# Antibody Fv variants against a 2Fe-2S domain protein

The target is a 2Fe-2S iron-sulfur cluster binding domain-containing protein from Pseudomonadota.

Target sequence: MPNVTFSSPLLSHPVTIFTADEESSNVLALAEAHRIPLPHVCGRGECGDCMIDVLTLSGKLLGSILTEKEKARLSAAGKMTPEDIRLAEAKDIAPRYRLACQFVPRYEDVLVKFSGRPGDA

Starting Fv, numbered sequentially along each chain: VH: QVQLQQSGPGLVKPSQTLSLTCGISGDSSFLEEIGYNWLRQSPSRGLEWLGRTIYVIRWFNDYAVSMKSRITINPDTSRNQFSLQLNSVTPEDTAVYYCARQPLYDEYSYVPQDIVWGRGTLVTVSS VL: QSVLTQPPSASGTPGQRVTISCSGSSSNSSLKIRNWYQQVPGKPPKLLIYYYDDRPSGVSDRFSGSKSGTSASLAISGLQSEDEADYYCEAHDARLKAEVFGGGTKLTVL

In silico complex, binder last:
Amino acid sequence: MPNVTFSSPLLSHPVTIFTADEESSNVLALAEAHRIPLPHVCGRGECGDCMIDVLTLSGKLLGSILTEKEKARLSAAGKMTPEDIRLAEAKDIAPRYRLACQFVPRYEDVLVKFSGRPGDA
Amino acid sequence: QVQLQQSGPGLVKPSQTLSLTCGISGDSSFLEEIGYNWLRQSPSRGLEWLGRTIYVIRWFNDYAVSMKSRITINPDTSRNQFSLQLNSVTPEDTAVYYCARQPLYDEYSYVPQDIVWGRGTLVTVSS
Amino acid sequence: QSVLTQPPSASGTPGQRVTISCSGSSSNSSLKIRNWYQQVPGKPPKLLIYYYDDRPSGVSDRFSGSKSGTSASLAISGLQSEDEADYYCEAHDARLKAEVFGGGTKLTVL
């Protein structure tokens, strides 16, 4: 069961959300459901406003796969290199930056950091 | 180079607590995002992972399902060591016990020289 | 029973290629067989392969790893007498947040 911990200057303390094994909500949806003020606009991986800094706390495993859209958006922001993509897809090494609307943790516990500024993880 | 140095009694009576300590030398203190693990090996069970402690924003412990009810792993940052306690031992807990440092969680922390095993400590559980 | 299945033994003659398999349950997609270890009697295990097919510095390129689905293989080419040892695969089980070892394969060099 992935635990998702949110940390941000907009929060007085880190907030941990406990999820079920079959949880299918992306990190943005989890944040909205728990009133975490994560920036967003499109919710479709197009604008990049929901960019987050993700640290795996236990186990390195695939969250949701990287779509071409997410890779393109993060690459354009300078947050994802070709090596990051190779390691994620060939070695199951989670990339550091994701779009919260595209990221569905599976089993890994994660720390999700966000600045509160759109597109500025 | 980092070295792991194990200590603890080699003989433990049934129903008592097995306690081992692993000292870390060579580099400075605990690294973040690196697992500090305990393992054991016996002829009947082979090589078994028992658990680990790891620091990111706080300490996390992961334990083998079979061990969760009996095991505790603690870091001691002031002494640069980490410990294993296994409660209520039986003769089936007789094994060579290893401590090991293994990167687990991201590319920036993972290099092969960060993978270090202690020499092993035979612990016999017998009356 | 280990959740990772290895043959209990393997053998070859000097100069030959030997392959050791490691299989997980096809129903457990959270299980990632990533590492291989060599153990000479009386010593702790030594890492041979990490992250499926990478070798640490100092490990001969005679050792290679590969994966296919929920299975992994270690290949040893140009077999030498000092390769006689026990070989273990290791997987990370992300659902259980645990490491799992195979039962080991005793390699004999004839």

All structures and outcomes here are computed rather than measured, so real binding may differ.

## Variant 1: VH Y105F, VL S30D

VH Y105 lies along target L57 to K60, hydrogen bonding to G59 and K60, while VL S30 touches target Y107. Predicted binding is improved, and this variant becomes the incumbent. F105 keeps only the K60 packing, D30 grazes target L61 and Y107, and VL R34 now meets K60. The contacts do not clearly explain the gain.

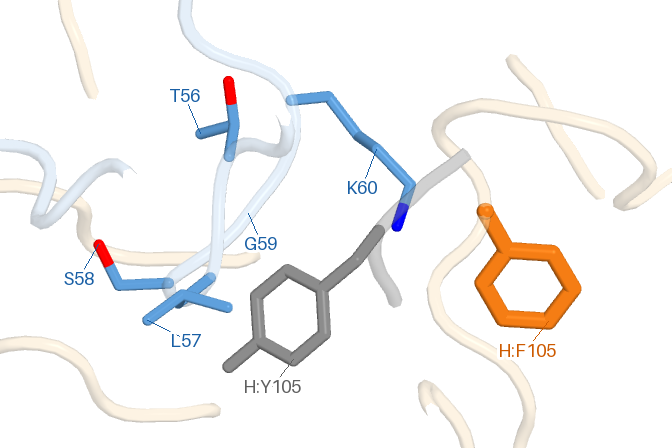
VH Y105F beside target T56 to K60, with the old side chain gray, the new one orange and target residues blue. Throughout, dashed lines are the polar contacts of just the one model drawn; the text follows the consensus of the predictions, so the two can differ.

## Variant 2: VL R34E

VL R34 rests against target K60. Reversing its charge improves predicted binding, and the change is kept. E34 forms a salt bridge with K60, and replacing repulsion with attraction probably outweighs its closeness to acidic target D92.

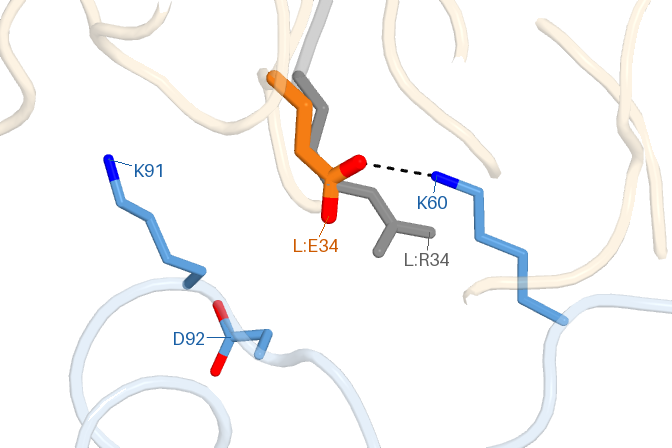
VL R34E with target K60, K91 and D92.

## Variant 3: VH I57W, VL H92Q, VL A94N

VH I57 touches target P14 and L111, VL H92 meets target G59 and K60, and VL A94 touches target Y107. Predicted binding is reduced, so the incumbent stays. W57 adds target T5 and L57, and N94 takes over the hydrogen bond from H92 to the K60 backbone. However, VH F60 and D62 lose target L57 and S58, perhaps displaced by the bulky tryptophan.

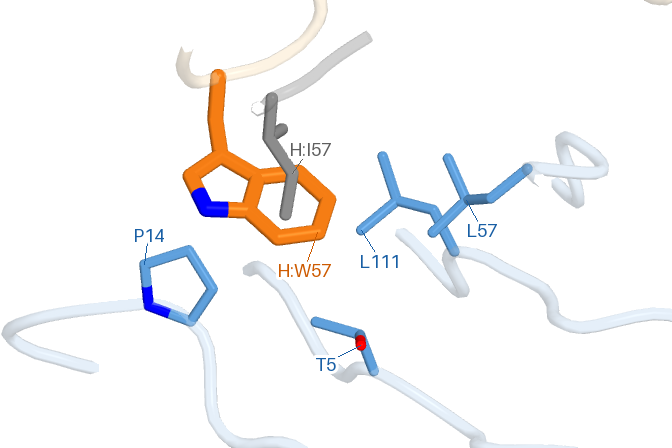
VH I57W among target T5, P14, L57 and L111.

## Variant 4: VL E34Y, VL Y52K

VL E34 pairs with target K60, while VL Y52 lies against target K91 and hydrogen bonds to D92. Predicted binding is greatly reduced, and both changes are dropped. No reliable pose emerges. Removing an acid and adding a lysine near two target lysines plausibly spoils the charge match.

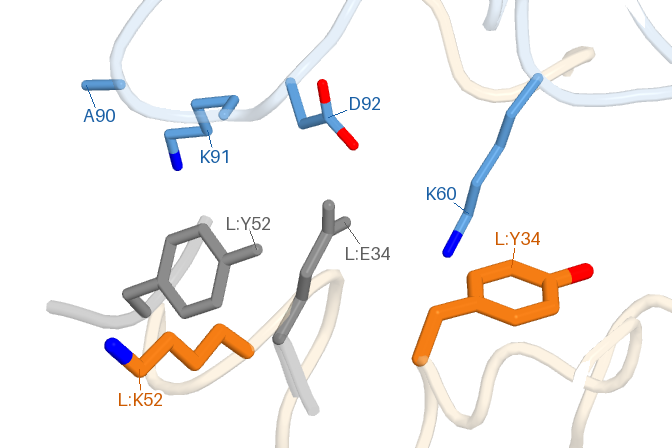
VL Y52K and E34Y near target K60, K91 and D92.

## Variant 5: VL Y52T, VL D53N, VL D54I

In CDR-L2, Y52 contacts target K91 and D92, and both aspartates form salt bridges with K91. The variant is discarded, with predicted binding sharply reduced. The Fv cannot be placed with confidence, possibly because K91 loses an aromatic neighbor and both charge partners at once.

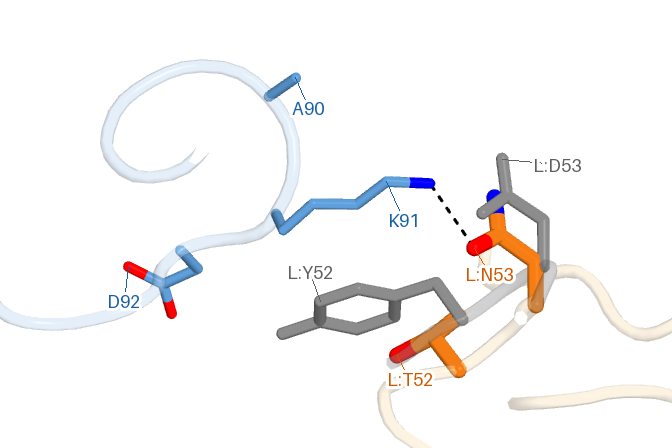
VL Y52T and D53N beside target A90, K91 and D92.

## Variant 6: VH F105D

In the incumbent, VH F105 in CDR-H3 sits against target L55 and T56. Predicted binding is essentially unchanged, and F105 stays. D105 only brushes target G59, while VH V56 shifts from target L57 to L55 and VL H92 gains target E108. These adjustments may offset the missing ring.

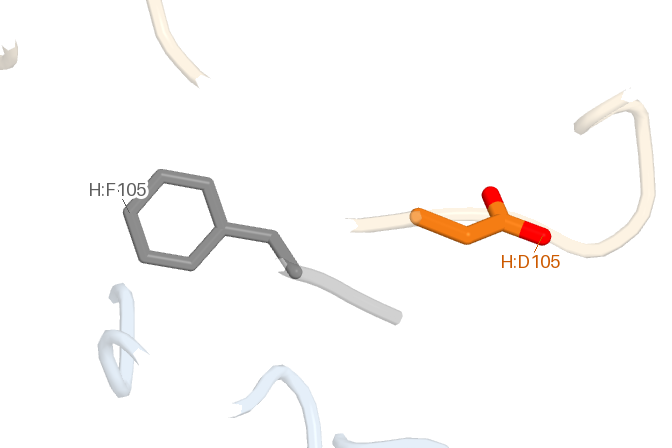
VH F105D, with the old binder laid onto the new pose.

## Variant 7: VL Y51H, VL A94K

VL Y51 touches target K91 and I93, with a backbone hydrogen bond to K91, and VL A94 touches target Y107. The pair greatly reduces predicted binding and is not kept. Without a dependable pose, poorer cover of I93 and extra positive charge near target K60 are only possible causes.

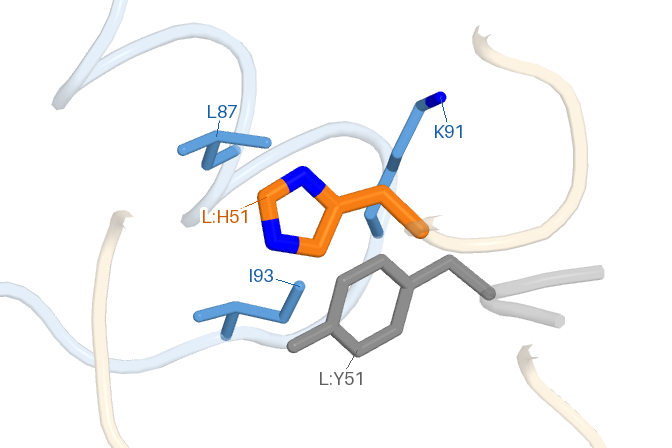
VL Y51H with target L87, K91 and I93.

## Variant 8: VH D106E

VH D106 contacts target I93. Lengthening the acid leaves predicted binding about the same, and the incumbent stands. E106 has no stable partner, suggesting that this I93 contact contributes little.

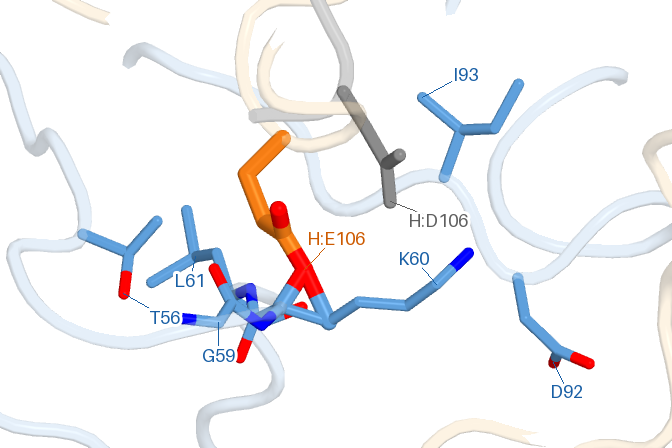
VH D106E near target K60, D92 and I93.

## Variant 9: VL R95K

VL R95 in CDR-L3 leans on target Y107. Predicted binding is effectively unchanged, so R95 remains. Lysine makes the same contact, and either long, basic side chain seems adequate against the ring.

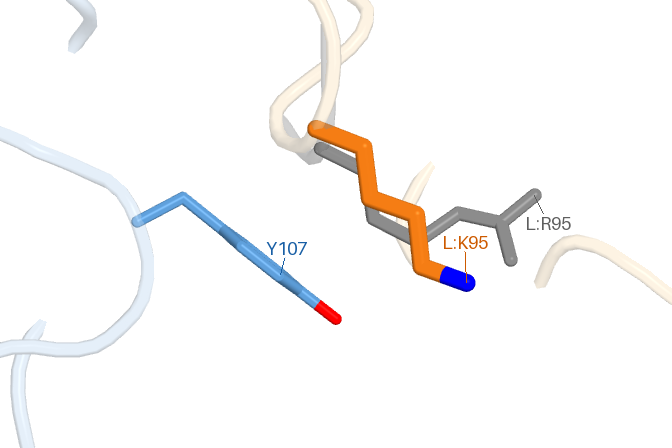
VL R95K beside target Y107.

## Variant 10: VH F60N, VL D30S, VL K32Y

VH F60 touches target L57. In CDR-L1, D30 forms a salt bridge with target R106 and a hydrogen bond with Y107, while VL K32 touches target D92. Predicted binding is improved, and all three changes enter the incumbent.

N60 still meets L57, and S30, the starting residue restored, only grazes Y107. Y32 nestles against target K60, L62 and D92 and hydrogen bonds to R106. VH V56 also gains target L55 and L111, and VH R58 bonds to target T5. Both the tyrosine and closer CDR-H2 packing may help, but this variant cannot separate them.

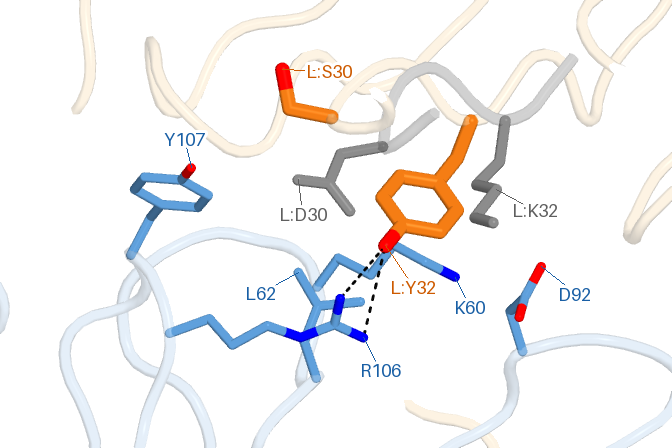
VL K32Y and D30S with target K60, L62, D92, R106 and Y107.

## Variant 11: VH N60F, VH F105D

VH N60 contacts target L57, and VH F105 contacts target T56. Together the changes reduce predicted binding, and neither is retained. F60 keeps L57, D105 has no lasting contact, and the recent gains at VH V56 and R58 disappear. Since F105D alone is neutral in variant 6, N60F is the likelier cause, although the background differs.

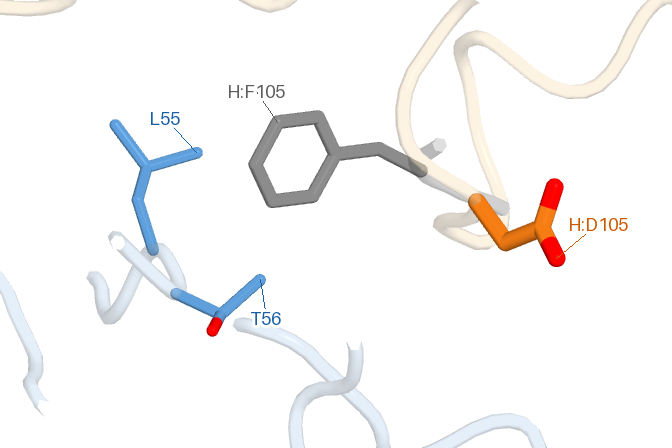
VH F105D near target L55 and T56.

## Variant 12: VL H92Y

VL H92 lies against target G59 and K60. With tyrosine, predicted binding is about unchanged, and histidine stays. Y92 covers the same residues, so either ring appears to suit this loop, though VL K97 loses target S58.

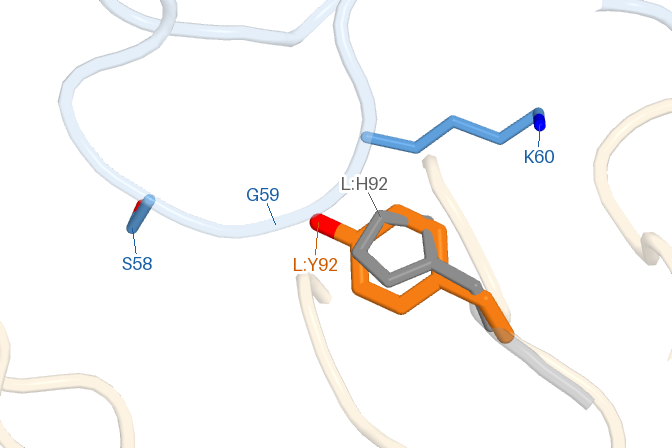
VL H92Y beside target S58, G59 and K60.

## Variant 13: VH D106S

VH D106 still touches target I93. Serine makes no appreciable difference to predicted binding and is not adopted. Like glutamate, it finds no steady partner, again suggesting a dispensable contact.

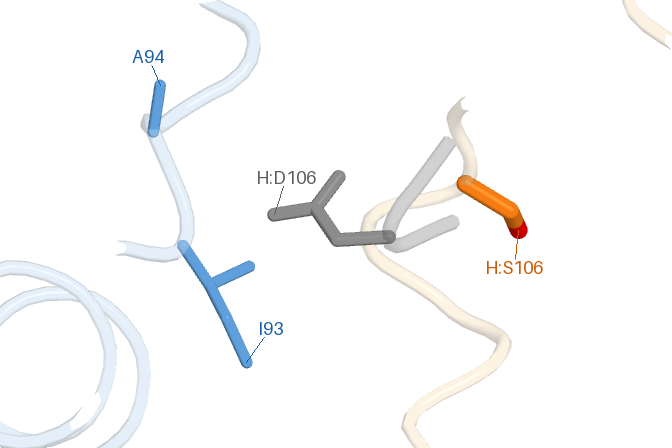
VH D106S near target I93 and A94.

## Variant 14: VH V56D, VL Y51T

VH V56 sits among target L55, L57 and L111, and VL Y51 covers target I93. Predicted binding is greatly reduced, leaving the incumbent in place. No trustworthy pose is found. Burying a charge among leucines is probably costly, but losing the tyrosine may matter too.

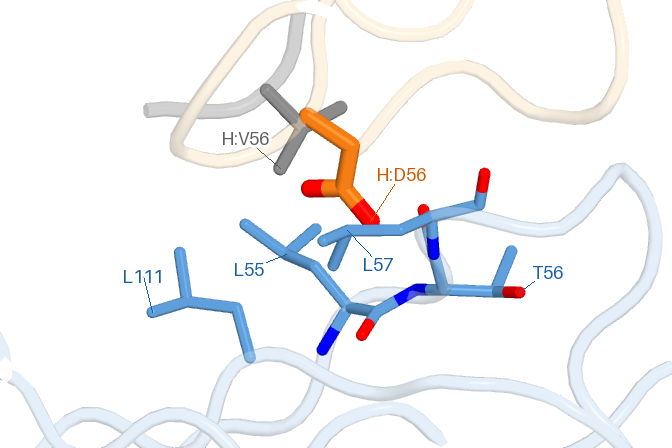
VH V56D near target L55, L57 and L111, with the variant laid onto the earlier design's pose.

## Variant 15: VL Y32D

VL Y32 contacts target K60, L62, D92 and R106. This single change sharply reduces predicted binding and is rejected. D32 gains a salt bridge with K60 but gives up the ring's packing and the R106 hydrogen bond, while VL Y52 loses its bond to D92. With tyrosine also favored in the variant that replaces lysine, the site appears to reward a large polar ring over either charge.

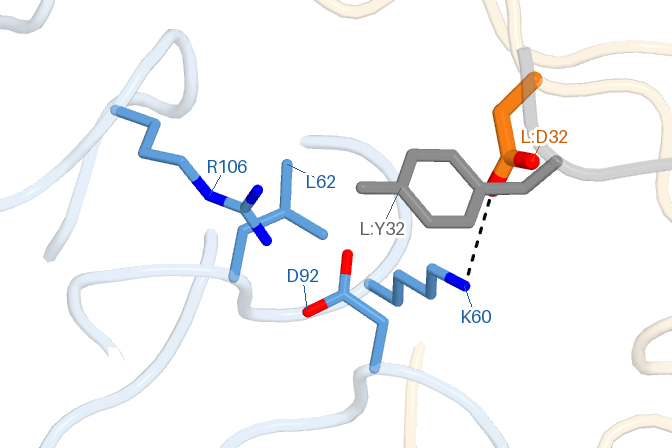
VL Y32D among target K60, L62, D92 and R106.

## Variant 16: VH E107Y

VH E107 only skims target R96. Predicted binding is roughly unchanged, so E107 is retained. Y107 reaches target L87 and I93, and hydrogen bonds appear elsewhere, but the added contacts bring no evident benefit.

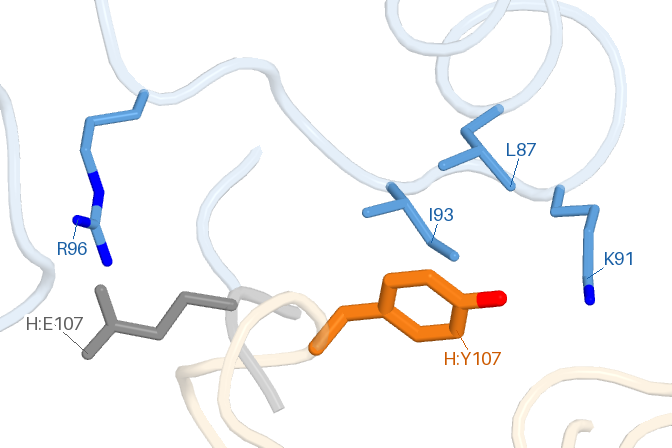
VH E107Y with target L87, K91, I93 and R96.

## Variant 17: VH F105L, VH E107D, VL D53K

VH F105 touches target T56, VH E107 skims target R96, and VL D53 pairs with target K91. Predicted binding is reduced, and the incumbent holds. L105 just reaches target L55, while D107 and K53 lack stable contacts. Both VH positions tolerate other single changes, which points to the lost K91 salt bridge without isolating it.

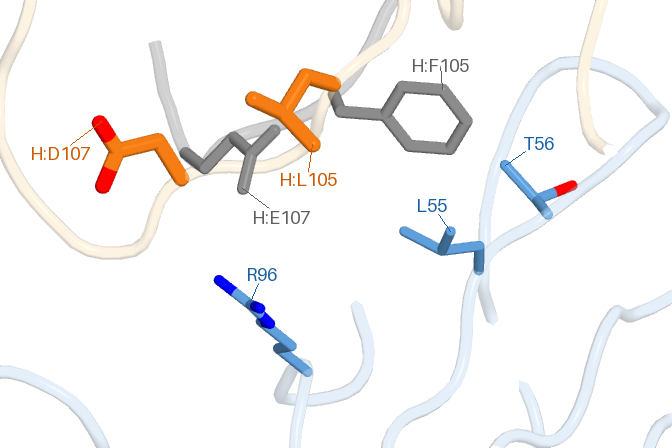
VH F105L and E107D near target L55, T56 and R96.

## The resulting design

Variant 10 is the best overall, with predicted binding greatly improved over the start and a confidently modelled interface. It carries VH F60N and Y105F with VL K32Y and R34E.

Final Fv: VH: QVQLQQSGPGLVKPSQTLSLTCGISGDSSFLEEIGYNWLRQSPSRGLEWLGRTIYVIRWNNDYAVSMKSRITINPDTSRNQFSLQLNSVTPEDTAVYYCARQPLFDEYSYVPQDIVWGRGTLVTVSS VL: QSVLTQPPSASGTPGQRVTISCSGSSSNSSLYIENWYQQVPGKPPKLLIYYYDDRPSGVSDRFSGSKSGTSASLAISGLQSEDEADYYCEAHDARLKAEVFGGGTKLTVL

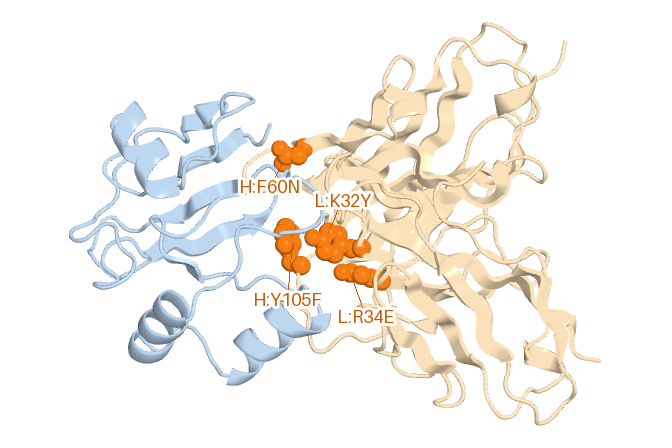
The final complex, with the target pale blue, the binder pale orange and side chains that differ from the start as orange spheres.

## What the predictions favor

The predictions favor acids facing the target's lysines: VL E34 at K60, and VL D53 and D54 at K91. They also favor tyrosine at VL 32, where it fits against target K60, L62 and D92 and bonds to R106. Single changes support VL 32 and 34 directly.

Evidence from combined changes favors keeping VL Y51 and Y52 against target K91 to I93. In CDR-H2, it favors modest hydrophobic side chains, VH V56 and I57, on the patch formed by target L55, L57 and L111, with asparagine alongside at VH 60.

VH 105 to 107 tolerate varied single changes, and VL 92 and 95 accept similar side chains. The predictions disfavor replacing VL Y32 with an acid, even for a new salt bridge. They also disfavor combinations that put positive charge near target K60 or K91, strip CDR-L2 of its tyrosines or acids, or bring charge or much greater bulk to the leucine patch.